Fitting an antibody to a charged surface on a RidA family protein

How does an antibody hold on to a surface that water already suits so well? Our target, a RidA family protein from Bacteroidota, presents a mostly helical site where acidic and basic side chains lie among a few hydrophobic ones. Covering a charge means stripping away some of its water, and a binder has to offer something in return.

Here is the target: METQKKDTQAHGMPWEAQYGYAQGLKQDGTVWLSGQLGHDEHGTVVGDMETQMRQTYANIRKLLVGFDMTMGDVVDEVVFVLDIDTAFTARQKLGREVYPDPMQVPSTMIGVAGLGLPDALVEIKVVAKKPNGASS

Here is the starting antibody Fv: VH: QVQLVQSGAEVKKPGASVKVSCKASGYISTSYPTNWMRQAPGQGLEWMGWISEFLETITYADKFQGRVTFTLDTSISTAYMELSRLRSDDTAVYYCARPSDDYDDAFEYWGQGTLVTVSS VL: DVVMTQSPLSLPVTLGQPASISCRSSQSLLTRDGKNFLHWYLQKPGQSPQLLIYLASNRASGVPDRFSGSGSGTDFTLKISRVEAEDVGVYYCMQNLFPPDTFGQGTKLEIK

All the structures and changes in binding we discuss are predictions, and none has been measured. The prefixes H: and L: mark the binder's heavy and light chains, and target residues have no prefix. Numbering runs sequentially along each chain. Every trial makes a replacement in the running best, which at first is the starting design.

Up, down, or flat: predicted binding after H:Y32Q? Flat. In CDR-H1, H:Tyr32 rests against the target's Arg54, whereas glutamine only grazes it. An aromatic ring is a good partner for arginine, but this pairing seems to contribute little. With nothing gained, tyrosine stays.

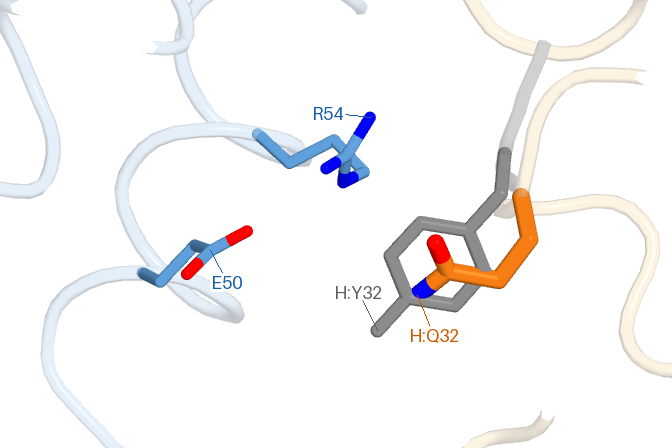
H:Y32Q is shown near Glu50 and Arg54, with the old side chain gray, the new one orange and the target's residues blue. The close-ups each come from a single predicted structure, whose polar contacts are dashed; some don't hold up in repeat predictions, and the text doesn't count them.

What is your opinion: does L:P99L push the predicted affinity up or down? Neither direction, it seems. L:Pro99 in CDR-L3 lies against Arg96, and so does leucine. Elsewhere, H:Thr59 loses its hydrogen bond to the Arg96 backbone, at no evident net cost. Either nonpolar side chain appears to serve, and we keep proline.

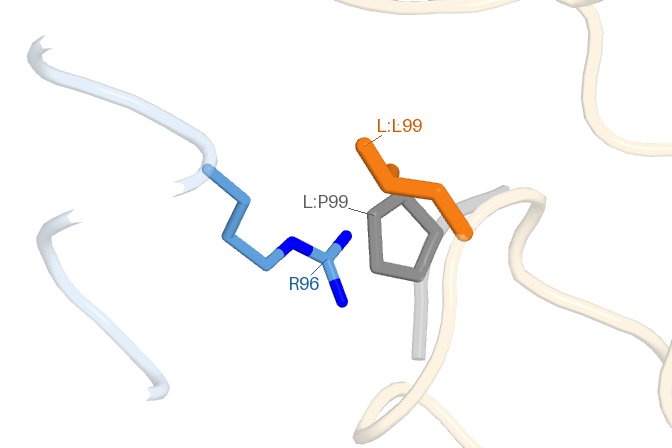
L:P99L is shown with the target's Arg96.

Would the L:F37Q variant outcompete the running best for the target? No, it is predicted to lose. L:Phe37 in CDR-L1 sits against Thr89 and Lys93. The glutamine variant cannot be placed reliably on the target, so we can reason only from the old contacts. A broad ring probably covers threonine's methyl group and lysine's hydrocarbon stem better than a flexible amide can.

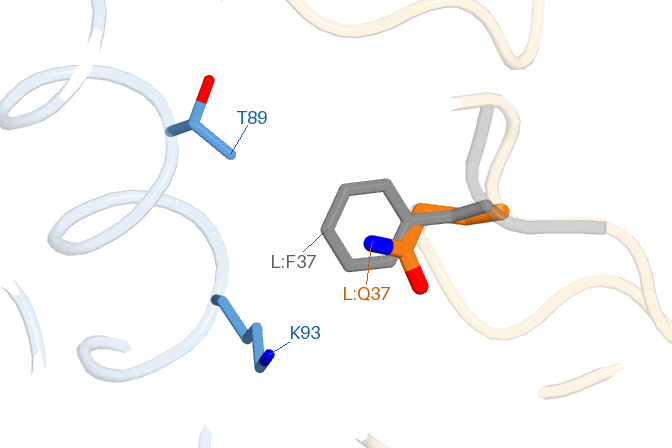
L:F37Q is shown with the target's Thr89 and Lys93.

Does computed binding rise, fall or hold level after L:L97P? It falls. L:Leu97 in CDR-L3 touches Gln92, and with proline the arrangement of the complex becomes uncertain. Proline has less reach and restricts the backbone, so it may both give up that contact and distort the loop.

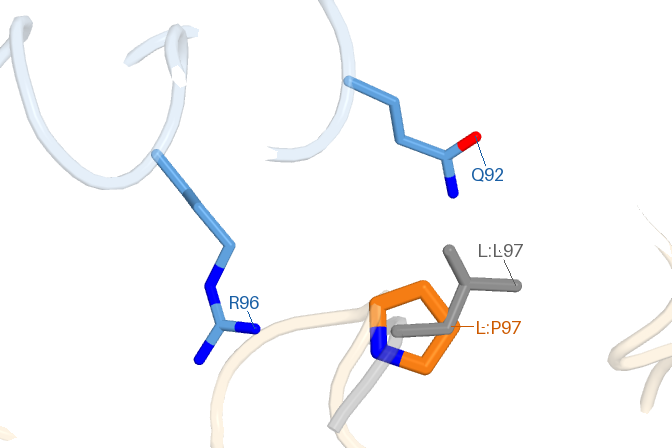
L:L97P is shown with the target's Gln92 and Arg96.

Which way would you say H:F54Y moves the modelled affinity? Down. H:Phe54 in CDR-H2 lies across Arg54, Gln55 and Ala58, while the tyrosine variant yields no trustworthy structure. The only addition is a hydroxyl group, which may lack room or a hydrogen-bonding partner at the tip of a rigid ring.

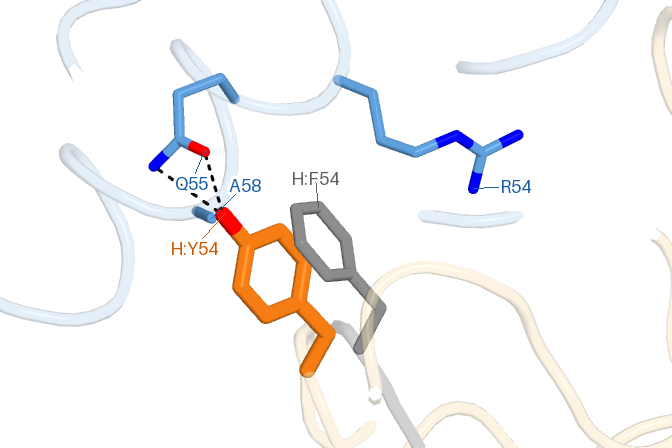
H:F54Y is shown with the target's Arg54, Gln55 and Ala58.

Could H:T57S beat the running best to the target? Plausibly not; the predictions have them evenly matched. H:Thr57 in CDR-H2 hydrogen-bonds to the backbone of Glu97 and touches Val98. Serine keeps the bond but loses the Val98 contact, and H:Ser52 stops packing against Glu97. This suggests that threonine's hydroxyl matters more than its methyl. Threonine stays.

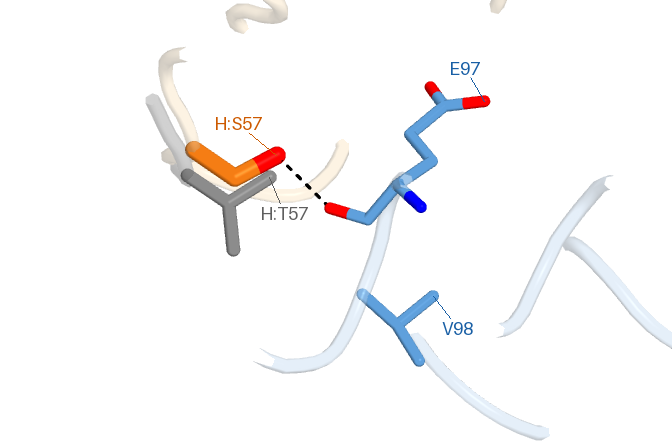
H:T57S is shown with the target's Glu97 and Val98.

Up, down, or flat: what do we expect of binding after H:F54K? The prediction is flat. Like phenylalanine, lysine reaches Arg54, Gln55 and Ala58, and it adds a hydrogen bond to Gln55. Its hydrocarbon stem apparently stands in for the ring, so this position need not be aromatic. The new bond brings no net gain, and the replacement is not kept.

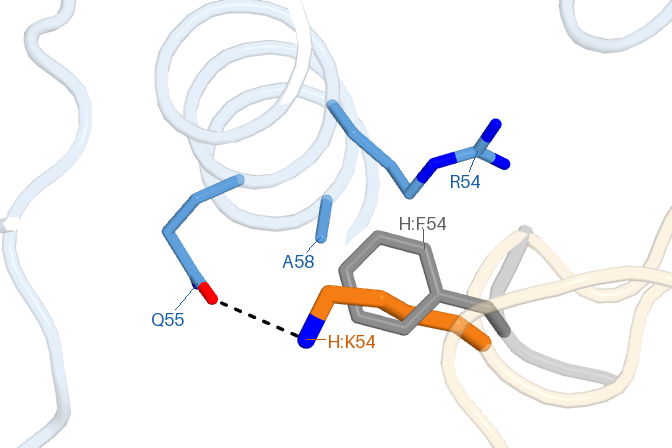
H:F54K is shown with the target's Arg54, Gln55 and Ala58.

I'd welcome your view: does L:L97T raise or lower the predicted affinity? It lowers it sharply. Leucine lay against Gln92, but we have no dependable picture of where threonine sits. It is shorter, more polar and branched near the backbone. Taken with proline, it suggests a need for leucine's length and shape, although the Gln92 contact alone hardly explains so large a loss.

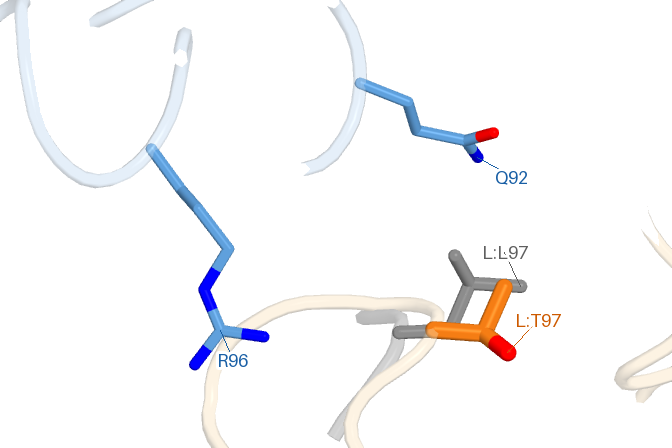
L:L97T is shown with the target's Gln92 and Arg96, the variant being laid onto the earlier design's pose.

In a contest for the target, would H:F54A displace the running best? No, it is expected to lose. Alanine leaves just a methyl where the ring spanned Arg54, Gln55 and Ala58, and its own contacts remain unresolved. Since lysine is tolerated and tyrosine is not, the position seems to need enough hydrocarbon to reach the helix, with limits on where a polar tip can go.

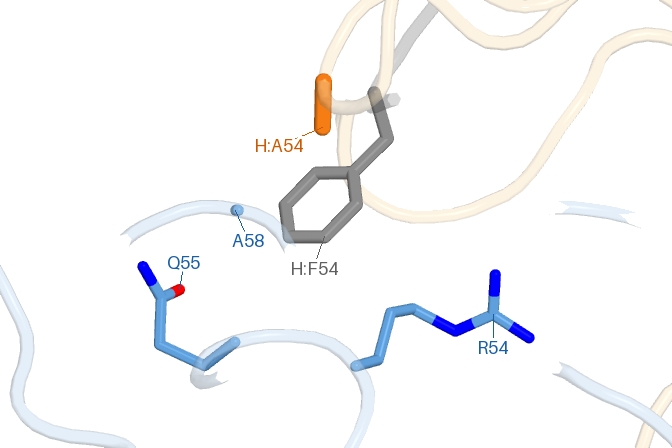
H:F54A is shown with the target's Arg54, Gln55 and Ala58.

Is modelled binding stronger, weaker or unchanged after H:T57E? Far weaker. Glutamate lacks the hydroxyl that threonine and serine can offer the Glu97 backbone, and it brings negative charge toward an acidic residue. No credible complex emerges, but a lost hydrogen bond and charge repulsion are reasonable suspects.

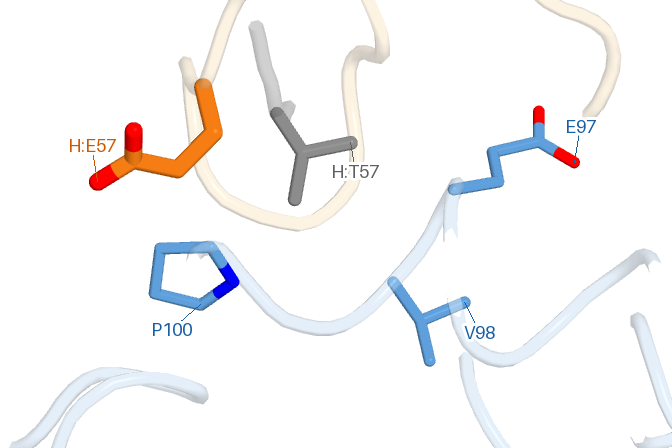
H:T57E is shown with the target's Glu97, Val98 and Pro100.

In your judgment, does L:N96D send the computed affinity up or down? Up. L:Asn96 in CDR-L3 hydrogen-bonds through its backbone to Arg96. Aspartate preserves that bond and adds both a backbone hydrogen bond and a salt bridge to Lys93. The likely benefit is a negative charge beside two basic residues, with almost no change in size. The running best now carries L:Asp96.

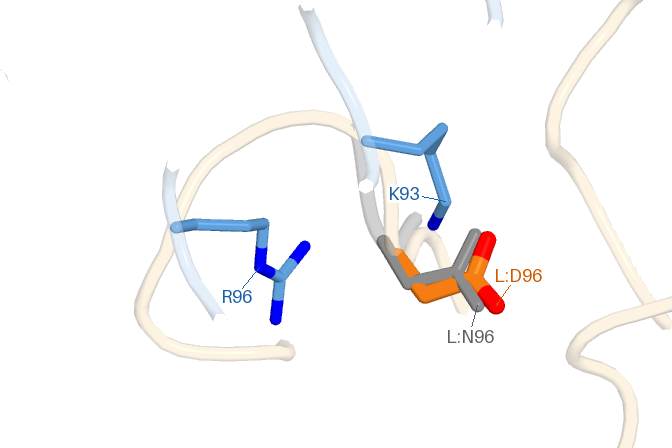
L:N96D is shown with the target's Lys93 and Arg96.

Would adding L:R32F give a variant that outcompetes this running best? No, it is predicted to lose badly. L:Arg32 in CDR-L1 lies against Asp85 and Phe88 and forms a salt bridge with Asp85. Phenylalanine could in principle pair with Phe88, but the variant finds no convincing placement. Losing the charge pair probably costs much more than a ring can repay.

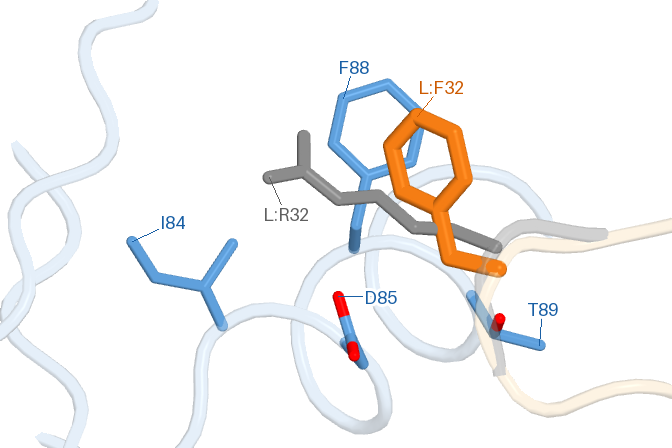
L:R32F is shown with the target's Ile84, Asp85, Phe88 and Thr89.

Up, down, or flat: computed binding after H:L55F? Up. In the running best, H:Leu55 of CDR-H2 touches Tyr57, Ala58, Glu97 and Val98, and its backbone hydrogen-bonds to Arg61. Phenylalanine retains only Tyr57, Glu97 and Val98. Nearby, H:Thr57 trades Val98 for Pro100, and H:Phe54 leaves Arg54. These contacts do not obviously explain a gain, though the larger ring may fill this partly hydrophobic patch better. We carry H:Phe55 forward alongside L:Asp96.

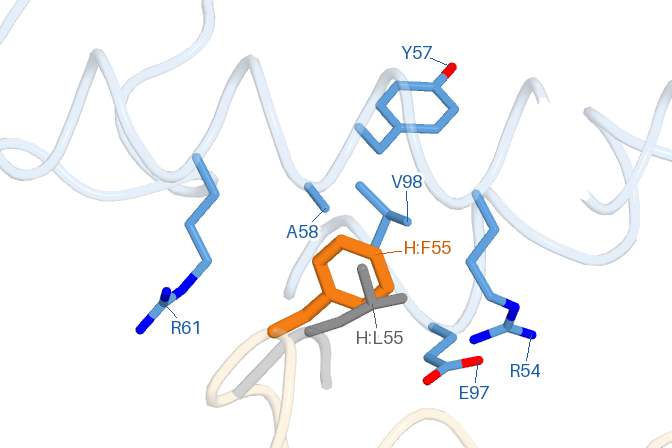
H:L55F is shown with the target's Arg54, Tyr57, Ala58, Arg61, Glu97 and Val98.

Where do you think L:D33L takes the predicted affinity? Down, by a long way. L:Asp33 in CDR-L1 touches Asp85 and Thr86 and hydrogen-bonds to Thr89. Removing an acid near Asp85 might sound helpful, but leucine's side chain cannot accept that bond. The variant's bound geometry is uncertain, so we can only infer that this polar spot needs a polar partner.

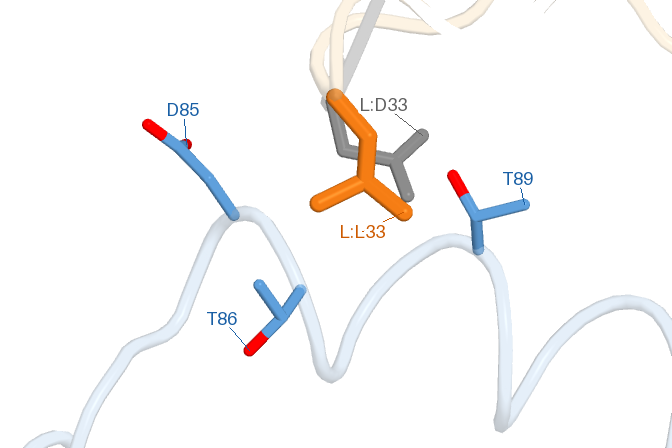
L:D33L is shown with the target's Asp85, Thr86 and Thr89.

Would the H:F54L variant win the target from the running best? Yes, the prediction is that it would. With H:Phe55 beside it, H:Phe54 touches Ala58 and makes a backbone hydrogen bond to Arg61. Leucine does just the same, so the contacts leave the gain unexplained. Perhaps it supplies the hydrocarbon that alanine lacked while fitting more easily beside the neighbouring ring. We keep it, remembering that the other replacements here were made next to H:Leu55.

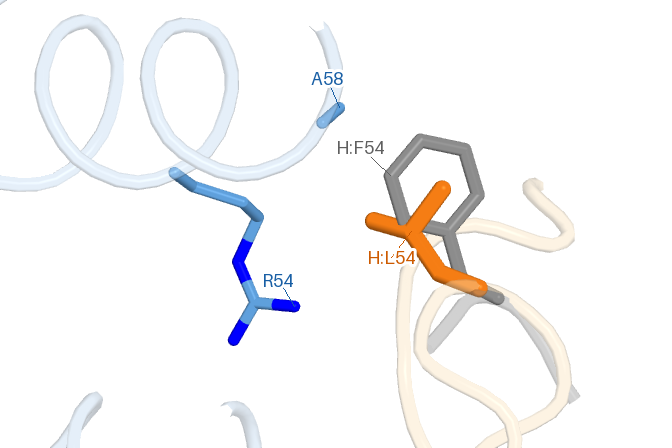
H:F54L is shown with the target's Arg54 and Ala58.

The best design overall combines L:N96D, H:L55F and H:F54L, and it is predicted to bind far better than the start.

Here is its sequence: VH: QVQLVQSGAEVKKPGASVKVSCKASGYISTSYPTNWMRQAPGQGLEWMGWISELFETITYADKFQGRVTFTLDTSISTAYMELSRLRSDDTAVYYCARPSDDYDDAFEYWGQGTLVTVSS VL: DVVMTQSPLSLPVTLGQPASISCRSSQSLLTRDGKNFLHWYLQKPGQSPQLLIYLASNRASGVPDRFSGSGSGTDFTLKISRVEAEDVGVYYCMQDLFPPDTFGQGTKLEIK

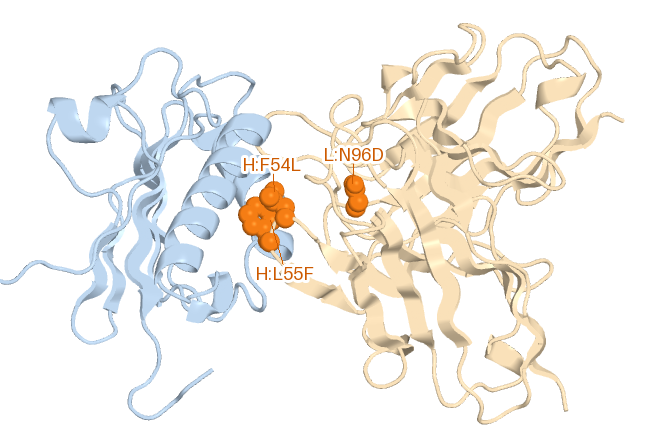
The whole final complex is shown with the target pale blue, the binder pale orange and the side chains that differ from the start as orange spheres.

So what does this target want from a binder? On the light chain, the predictions favor matched charges and hydrogen bonds: L:Asp96 for Lys93, L:Arg32 for Asp85, and L:Asp33 for Thr89. They also favor substantial nonpolar side chains alongside, with L:Phe37 over Thr89 and Lys93, and leucine retained at L:97, although its Gln92 contact is not seen in the final complex.

On the heavy chain, they favor the aromatic H:Phe55 against Tyr57 and Val98, the medium-sized H:Leu54 against Ala58, and a small hydroxyl-bearing residue at H:57 for the Glu97 backbone. The modelled interface also includes salt bridges from H:Glu56 to Arg61 and from H:Asp105 to Lys93, and H:Trp50 against Arg96 and Glu97, though no trial tests these. H:32 and L:99 each tolerate the one alternative tried.

The predictions argue against swapping the charged CDR-L1 contacts for hydrophobic ones, placing an acid at H:57, using alanine or tyrosine at H:54, and trimming L:Phe37 or L:Leu97 to something smaller or more polar.